# Antibody Fv substitutions against a DUF4376 domain-containing protein

The target is a DUF4376 domain-containing protein from Oceanospirillales.

Target sequence: MPSLQPYDALAQQQADRGDINAARDRMEIAPIQVGGYLVDCDPKSEIRMVNALQVFDTIAPSGTLDWTMADNSVVALTREQLESIYNDMLPARAIRSAQLHARATEIKGRLPGVTMRDIEPENWA

Starting Fv, numbered sequentially along each chain: VH: QVQLVQSGAEVKKPGSSVKVSCKSSGGSFSNRWISWVRQAPGQGLDWMGGIFPGVGLAAYAQKFQGRVTISADIFSNTAYMELNSLTSEDTAVYFCARALGEYSLSTLAVWGQGTTVTVSS VL: QSALTQPPAVSGTPGQRVTISCSGSDSKVILLGVNWYQQFPGTAPKLLIYSNSKRPSVVPDRFSGSKSGTSASLAISGLQSEDEAEYYCAAKEISSLNVVFGGGTQLTVL

Computed backbone of the complex, before any changes:
Amino acid sequence: MPSLQPYDALAQQQADRGDINAARDRMEIAPIQVGGYLVDCDPKSEIRMVNALQVFDTIAPSGTLDWTMADNSVVALTREQLESIYNDMLPARAIRSAQLHARATEIKGRLPGVTMRDIEPENWA
Amino acid sequence: QVQLVQSGAEVKKPGSSVKVSCKSSGGSFSNRWISWVRQAPGQGLDWMGGIFPGVGLAAYAQKFQGRVTISADIFSNTAYMELNSLTSEDTAVYFCARALGEYSLSTLAVWGQGTTVTVSS
Amino acid sequence: QSALTQPPAVSGTPGQRVTISCSGSDSKVILLGVNWYQQFPGTAPKLLIYSNSKRPSVVPDRFSGSKSGTSASLAISGLQSEDEAEYYCAAKEISSLNVVFGGGTQLTVL
Repeated sequence: MPSLQPYDALAQQQADRGDINAARDRMEIAPIQVGGYLVDCDPKSEIRMVNALQVFDTIAPSGTLDWTMADNSVVALTREQLESIYNDMLPARAIRSAQLHARATEIKGRLPGVTMRDIEPENWA
Repeated sequence: QVQLVQSGAEVKKPGSSVKVSCKSSGGSFSNRWISWVRQAPGQGLDWMGGIFPGVGLAAYAQKFQGRVTISADIFSNTAYMELNSLTSEDTAVYFCARALGEYSLSTLAVWGQGTTVTVSS
Repeated sequence: QSALTQPPAVSGTPGQRVTISCSGSDSKVILLGVNWYQQFPGTAPKLLIYSNSKRPSVVPDRFSGSKSGTSASLAISGLQSEDEAEYYCAAKEISSLNVVFGGGTQLTVL
């Protein structure tokens, strides 16, 4: 035998409506690519962006604020750059959420016959 | 070059509805926000809502929530705005406008010619 | 009543520099930036300035924009008679997809 087939436990497990919803919910708040950066966009991160903009001149008197991106890189952002990131993030996240909800409905229409493999992020789109 | 061409003028009675169309040509339709903005005679601009056609995601100004429906047909590159329960205060020019970029909801780069809706008894 | 306040009218003479203000009712109203639109009578608005100070390539560089604190400003240098129009500022609300326009400013060239 030249090689063993990889075991795919996810392809052997049936998914239900709850599994599909949970996968959708995780992807809805995953980091998002905007403005050349991968940014955290969960509700806590959103609140941090708004708060930072409101007090920017106080906490960044030098004109830039260090921001940790979702890939753990640290970027010195101007107010205008942070404004731009937030402005793009909100619509981008709303669009992605609408796509995920529509795709989840389509996947639920295939039940019963959906595996845990079928709802991995790489197969969702 | 992107162009937006709107449907013609309409005269309506109070209590009825109006549906205005906005046909896009010369550029991608599905990945740009289309907004609807109205202007009553002698008044300013009033944002009604918008749609991202590729996913059918509509957003509405609170003032119009429940009376307006914004939709799009990606096969005909046409956006629609339907306003129900019309009163004389709905007499206005209705514009559609296309966003500058995919995420630039409020940056309205290309505008239709406007559609006059007159509501009178 | 709009959350963005503009003067109802401004005037100037050819060659002058004029400014049009756009003030938020609080610090959050223009937090995410301001756009400016020009509208001639009987026509659709035209995008003039976006993201506070950026200009589409077709717009002359004598139009400029800025933002400071709760206020934004459109400046027109080298004023020309064809600049006589209505000017609107606009902003996006925080944490929503809503757009707000100012009440408009009529510019008269004397």

All structures and binding outcomes here are computational predictions, and none comes from an experiment.

## CDR-L1 and the other contact loops

The first mutant carries light-chain L32G, in CDR-L1. In the template, the best design so far, Leu32 packs against target Tyr86 and forms a backbone hydrogen bond with Asn87. The substitution is strongly disfavored by the calculation, and no reliable complex emerges. Glycine can still make backbone bonds, so the likely causes are lost hydrophobic packing and a floppier loop.

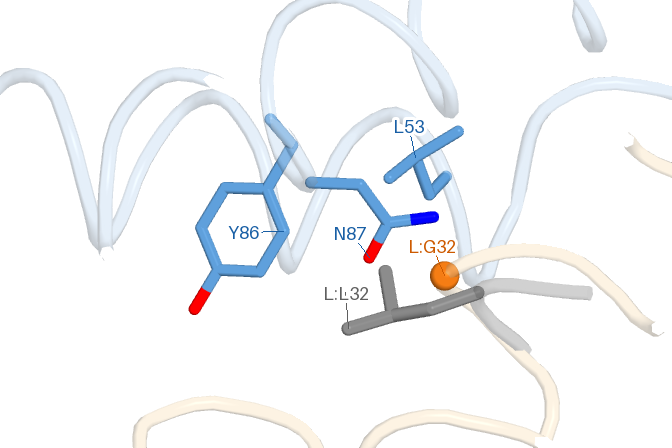
Light-chain L32G beside target Leu53, Tyr86 and Asn87, with the old side chain in gray, the new one in orange and target residues in blue. Only one of the repeated predictions is pictured each time, with dashes for its possible hydrogen bonds; some don't hold up in repeat predictions, and the text doesn't count them.

The next mutant joins heavy-chain W33L to light-chain L32N/S95N/S96R. Besides Leu32, it replaces CDR-H1 Trp33, which grazes target Pro91 and Ile95, and CDR-L3 Ser95 and Ser96. Ser95 hydrogen-bonds to target Glu46 and Tyr86, while Ser96 brushes Leu90. Binding is predicted to be severely impaired, with the docking left uncertain. Losing Leu32 could be enough, though no substitution can be singled out.

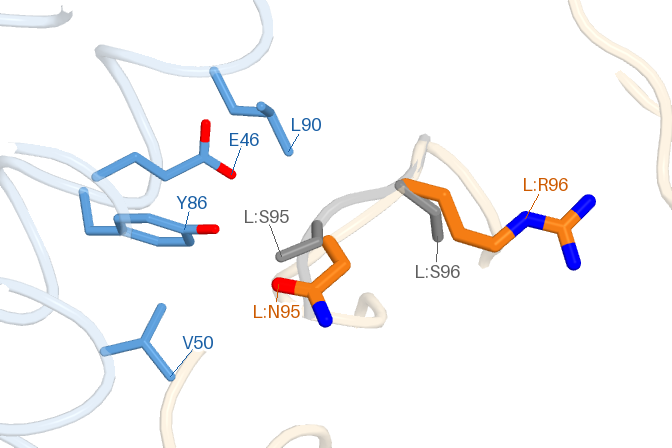
Light-chain S95N/S96R, laid onto the template's pose, with target Glu46, Val50, Tyr86 and Leu90.

Heavy-chain Y103D comes with light-chain L31I/L32E/I94L. Tyr103, in CDR-H3, lies against target Asp88, Ala92 and Ile95. On the light chain, Leu31 covers target Leu53 and Gln54, Leu32 meets Tyr86, and Ile94 touches Val50. The calculation heavily disfavors this mutant and finds no convincing pose. New carboxylates near target Asp88 and Glu83 may be repelled, but their effects are entangled with the other changes.

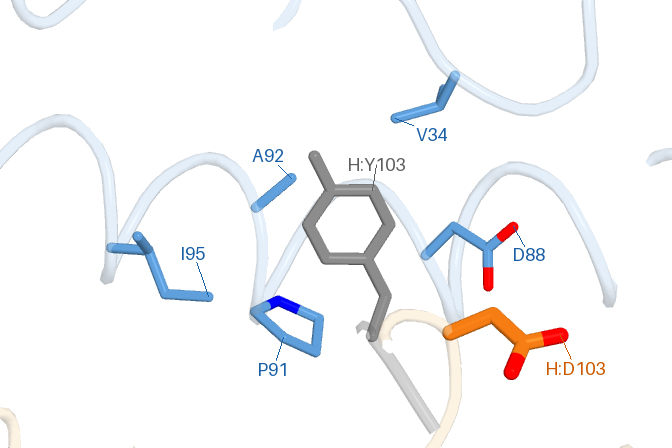
Heavy-chain Y103D, superimposed on the template's pose, with target Val34, Asp88, Pro91, Ala92 and Ile95.

Light-chain L32Q alone replaces the leucine on target Tyr86 with a polar side chain of similar size. It is predicted to impair binding greatly, again without a dependable binding mode. Since glutamine fares like glycine, bulk seems insufficient, and the site probably needs leucine's nonpolar surface or shape.

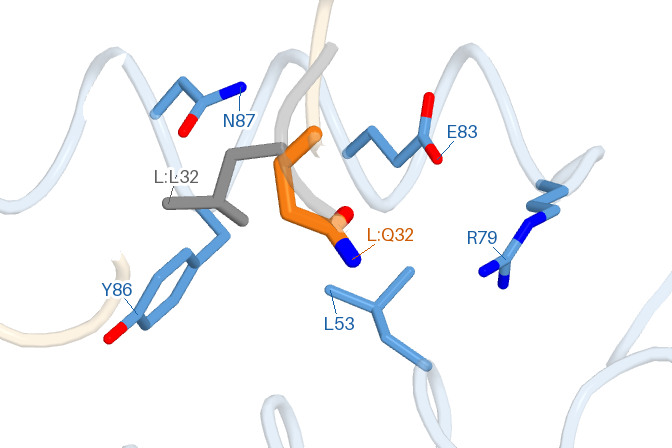
Light-chain L32Q with target Leu53, Arg79, Glu83, Tyr86 and Asn87.

Light-chain L31I moves the branch point of the side chain resting on target Leu53 and Gln54. Predicted binding is essentially unchanged, and the template stays. Ile31 only skims target Val50, Leu53, Gln54 and Glu83, and light-chain Lys28 leaves Gln54. Meanwhile heavy-chain Trp33 settles on target Pro91 and Ile95, and light-chain Ile94 reaches Tyr86, so gains and losses may cancel.

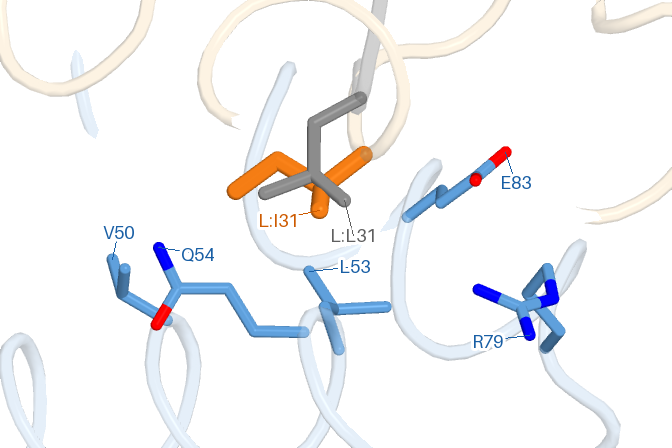
Light-chain L31I with target Val50, Leu53, Gln54, Arg79 and Glu83.

## Along the target surface from Glu83 to Gln99

Heavy-chain Y103K, on its own, removes the ring spanning target Asp88, Ala92 and Ile95. The mutant is disfavored by the calculation. Lys103 keeps touching Asp88 and hydrogen-bonds to the backbone of target Gln33, and heavy-chain Trp33 gains contact with Pro91, but position 103 no longer covers Ala92 or Ile95. A positive charge near an aspartate apparently cannot repay that lost packing.

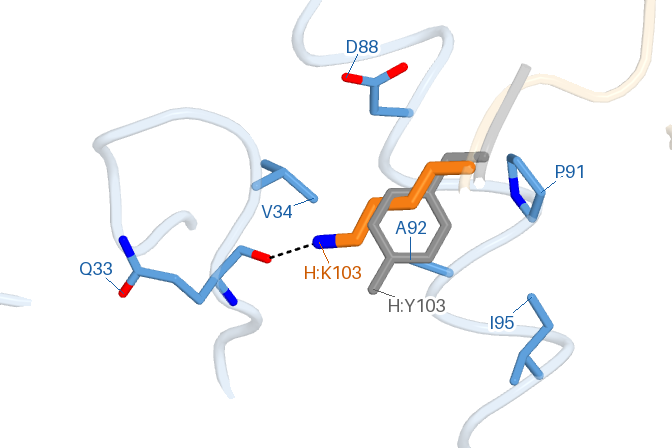
Heavy-chain Y103K with target Gln33, Val34, Asp88, Pro91, Ala92 and Ile95.

Light-chain G33D adds an acidic side chain where CDR-L1 passes lightly over target Glu83. It is predicted to impair binding. Asp33 contacts target Asn87 and light-chain Ile94 gains Tyr86, but light-chain Lys28 and Leu31 lose Gln54 and Leu53, respectively, and heavy-chain Leu57 loses Ala98. Added bulk and a like charge near Glu83 may nudge the Fv out of place.

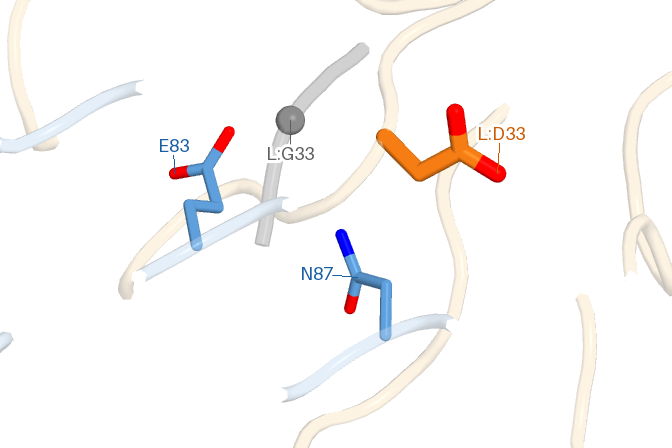
Light-chain G33D with target Glu83 and Asn87.

Heavy-chain V55A/Y103S is combined with light-chain L32P/S95N. Val55, in CDR-H2, packs against target Ile95 and Gln99, and the other positions hold the contacts around Asp88, Tyr86 and Glu46. The calculation disfavors the combination by a wide margin and cannot place the Fv with confidence. Both heavy-chain side chains shrink, and proline removes a backbone NH from CDR-L1, so several causes are plausible.

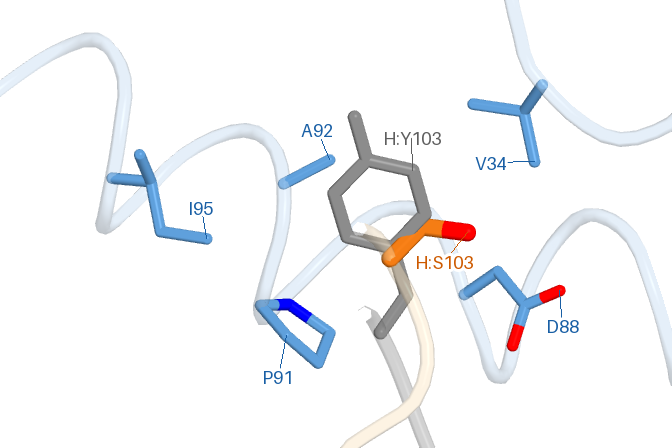
Heavy-chain Y103S with target Val34, Asp88, Pro91, Ala92 and Ile95.

Another mutant pairs heavy-chain Y103M with light-chain L32G/S95Y/L97V. It alters the same contacts near target Asp88, Tyr86 and Glu46, along with CDR-L3 Leu97, which rests on target Pro91. Binding is predicted to suffer badly, and the pose is unresolved. L32G does this by itself, so little can be learned about the accompanying substitutions.

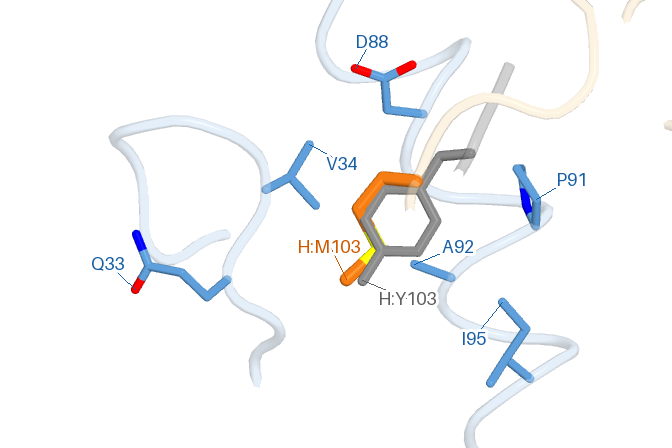
Heavy-chain Y103M with target Gln33, Val34, Asp88, Pro91, Ala92 and Ile95.

## CDR-L3 near target Asn87

Light-chain K92R changes a CDR-L3 lysine that makes only glancing contact with target Asn87 and Leu90. It is favored by the calculation and becomes the template. Arg92 hydrogen-bonds to both the side chain and backbone of Asn87. Heavy-chain Leu105 gains target Pro91, while heavy-chain Leu57 loses Ala98. The charge is unchanged, so the benefit probably comes from the guanidinium group's reach and multiple donors.

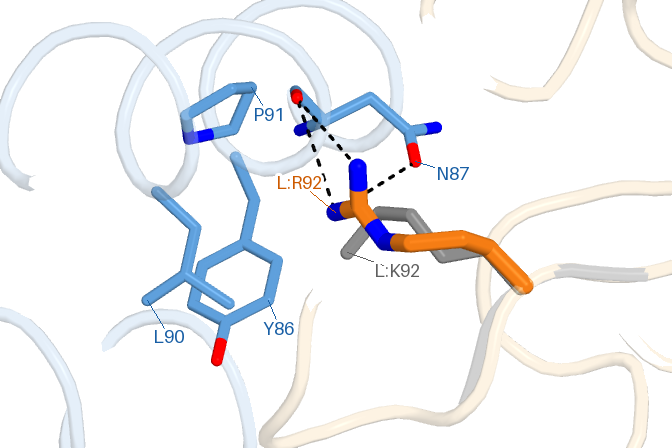
Light-chain K92R with target Tyr86, Asn87, Leu90 and Pro91.

Light-chain N52S/R92F/I94R/S95G follows. In this template, CDR-L2 Asn52 hydrogen-bonds to target Glu83, Arg92 holds Asn87, Ile94 meets Val50, and Ser95 just brushes Leu90. The set is predicted to impair binding. Phe92 packs against target Leu90 and Pro91, and Arg94 still touches Val50, but Ser52 hardly reaches Glu83 and Gly95 contributes little. The lost bonds to Asn87 and Glu83 are a likely cost, though neither is isolated here.

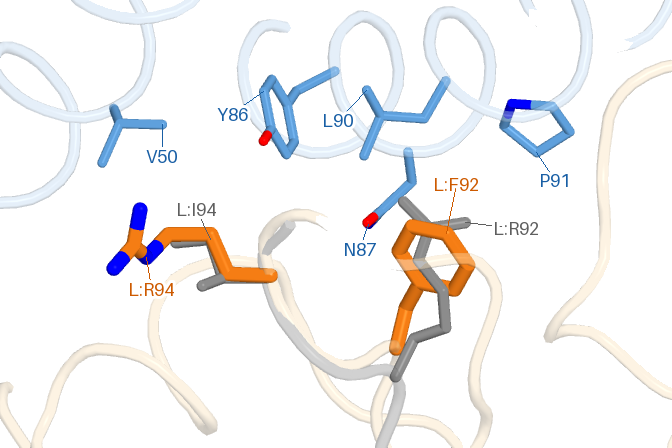
Light-chain R92F/I94R with target Val50, Tyr86, Asn87, Leu90 and Pro91.

## Around target Gln54, Ile95 and Glu46

Light-chain L31I is tried with Arg92 in place, again replacing the leucine on target Leu53 and Gln54. Here the calculation favors it, and it joins K92R in the template. Ile31 makes light contact with target Val50, Leu53, Arg79 and Glu83. Light-chain Leu97 gains Ala94, and Lys28 loses Gln54. These contacts do not clearly explain the gain, but the earlier neutral result suggests that the substitution's value depends on its background.

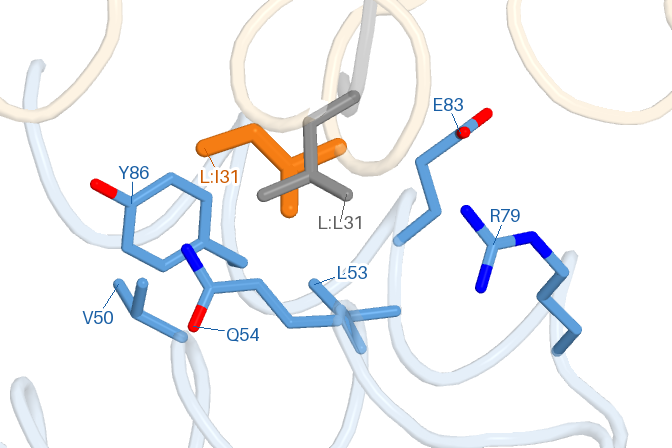
Light-chain L31I with target Val50, Leu53, Gln54, Arg79, Glu83 and Tyr86.

Light-chain I30F enlarges the neighboring CDR-L1 residue, which lies against target Gln54. The mutant is sharply disfavored by the calculation, with no trustworthy pose. A rigid ring may crowd the target or distort the loop that presents Leu32.

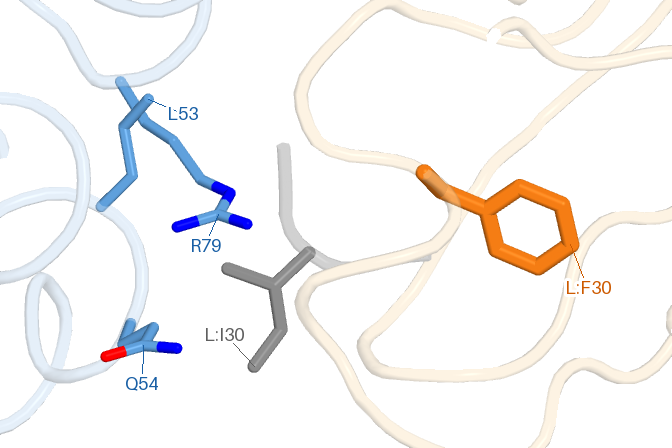
Light-chain I30F, laid onto the template's pose, with target Leu53, Gln54 and Arg79.

Heavy-chain Y103I puts an aliphatic side chain in place of the tyrosine, which now covers target Asp88, Pro91, Ala92 and Ile95. It is predicted to impair binding. Ile103 retains all but Ile95. Light-chain Arg92 gains contact with target Asn87 and Leu90, while light-chain Ser95 loses its bond to Glu46. Lysine also misses Ile95 from this position, suggesting that tyrosine's broad ring matters more than hydrophobicity alone.

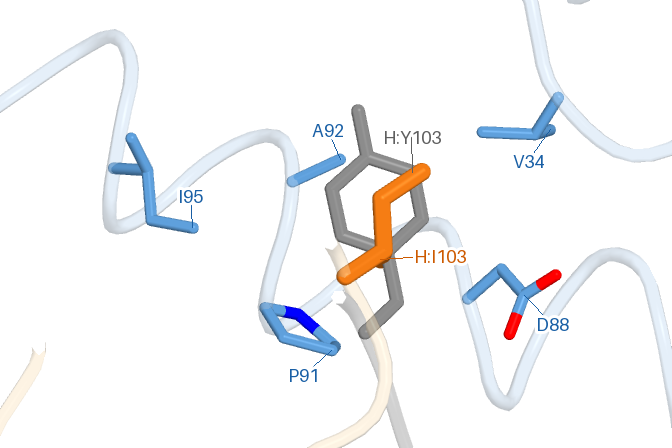
Heavy-chain Y103I with target Val34, Asp88, Pro91, Ala92 and Ile95.

Heavy-chain F52Y adds a hydroxyl to the CDR-H2 ring on target Ile95. The calculation shows no clear preference, so the template is kept. Tyr52 packs as before and heavy-chain Trp33 joins it on Ile95, while light-chain Ser95 loses its bond to target Glu46. The ring seems to do the work, with no evident partner for the hydroxyl.

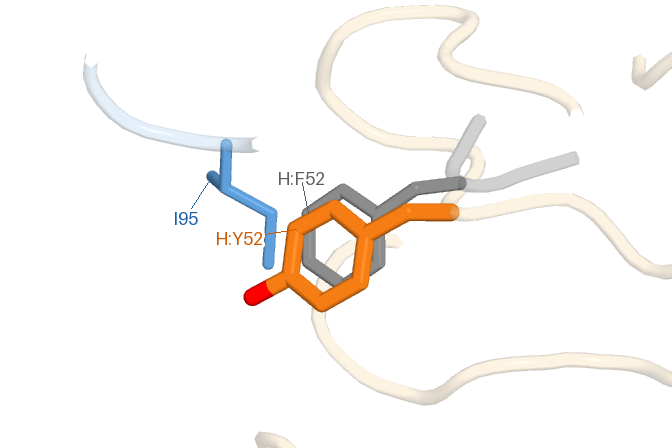
Heavy-chain F52Y with target Ile95.

Heavy-chain G54E/E102P accompanies light-chain I30F/I31L. Gly54, in CDR-H2, has no steady target contact, and CDR-H3 Glu102 grazes target Ile95. Ile30 sits on target Gln54, and Ile31 skims the patch around Leu53. Binding is predicted to be far poorer, and the complex is ill-defined. I30F alone could account for this, leaving the heavy-chain substitutions unjudged.

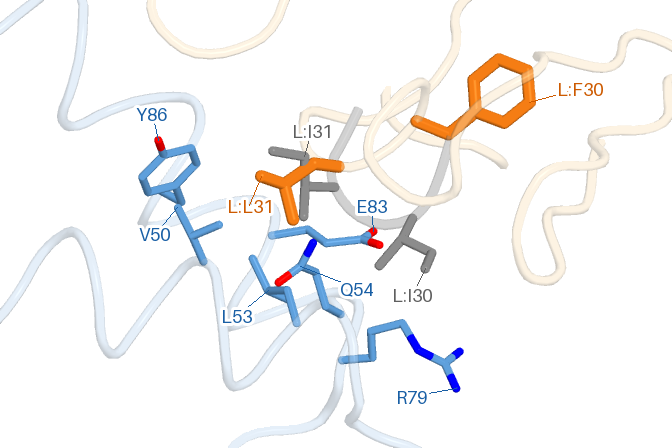
Light-chain I30F/I31L with target Val50, Leu53, Gln54, Arg79, Glu83 and Tyr86.

Heavy-chain F52Y/L105Y/A109D is combined with light-chain S95F. Phe52 rests on target Ile95 and CDR-H3 Leu105 on Pro91, while Ala109 makes no lasting contact. Ser95 hydrogen-bonds to target Glu46 and, through a backbone bond, to Tyr86. The mutant is predicted to improve binding and becomes the template.

Phe95 keeps the backbone bond and trades the one to Glu46 for packing against target Glu46, Ile47 and Val50. Tyr52 and Tyr105 keep their predecessors' partners, and Asp109 stays clear of the target. Light-chain Ile31 gains a backbone bond to target Arg79 and Arg92 gains a bond to Asn87, while heavy-chain Tyr103 loses Pro91 and light-chain Leu97 loses Ala94. The extra surface covered by Phe95 is a plausible source of the gain, but S95F is never tested alone.

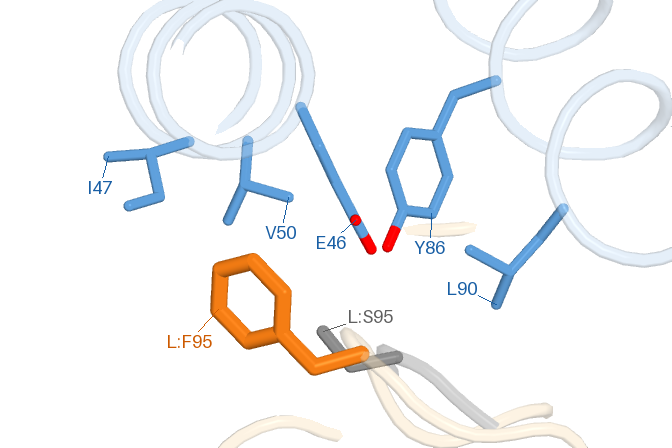
Light-chain S95F with target Glu46, Ile47, Val50, Tyr86 and Leu90.

## The whole complex

The best design carries heavy-chain F52Y/L105Y/A109D and light-chain L31I/K92R/S95F. The calculation favors it strongly over the starting Fv and models its interface with confidence.

Final Fv sequence: VH: QVQLVQSGAEVKKPGSSVKVSCKSSGGSFSNRWISWVRQAPGQGLDWMGGIYPGVGLAAYAQKFQGRVTISADIFSNTAYMELNSLTSEDTAVYFCARALGEYSYSTLDVWGQGTTVTVSS VL: QSALTQPPAVSGTPGQRVTISCSGSDSKVIILGVNWYQQFPGTAPKLLIYSNSKRPSVVPDRFSGSKSGTSASLAISGLQSEDEAEYYCAAREIFSLNVVFGGGTQLTVL

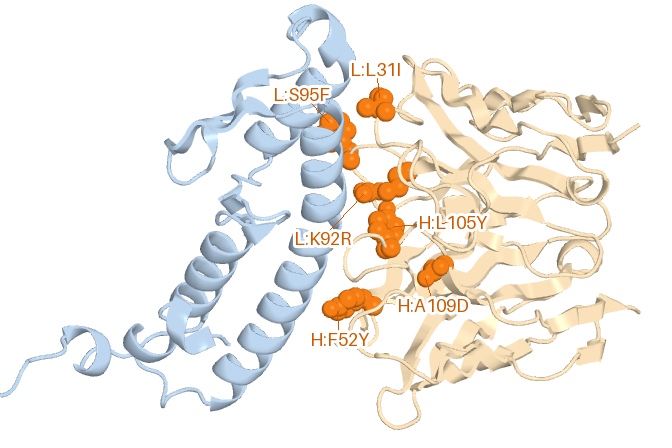
The final complex, with the target in pale blue, the Fv in pale orange and the side chains that differ from the start as orange spheres.

## What this target wants from a binder

The predictions favor nonpolar packing across a largely helical surface, secured by hydrogen bonds near target Glu83 and Asn87. On the light chain, they favor leucine at position 32 against target Tyr86, arginine at 92 to engage Asn87, and isoleucine at 30. Isoleucine at 31 is preferred once Arg92 is present. Gly33, Asn52 and framework Lys67 meet target Glu83 with hydrogen bonds and a salt bridge, although Lys67 also lies near the like charge of Arg79. Ile94 and Phe95 cover the patch around target Val50, and Leu97 covers Leu90 and Pro91.

On the heavy chain, the predictions favor tyrosine at 103 across target Asp88, Ala92 and Ile95. Either phenylalanine or tyrosine serves at 52, joined by Trp33, Val55 and Leu57 along the stretch from target Ala94 to Gln99. Tyr105 covers target Pro91, but like heavy-chain Asp109 and light-chain Phe95, it is supported only as part of a combination.

The predictions argue against glycine or glutamine at light-chain 32, and every mutant that replaces this leucine loses a reliable pose. They also disfavor phenylalanine at light-chain 30, aspartate at light-chain 33, and lysine or isoleucine at heavy-chain 103.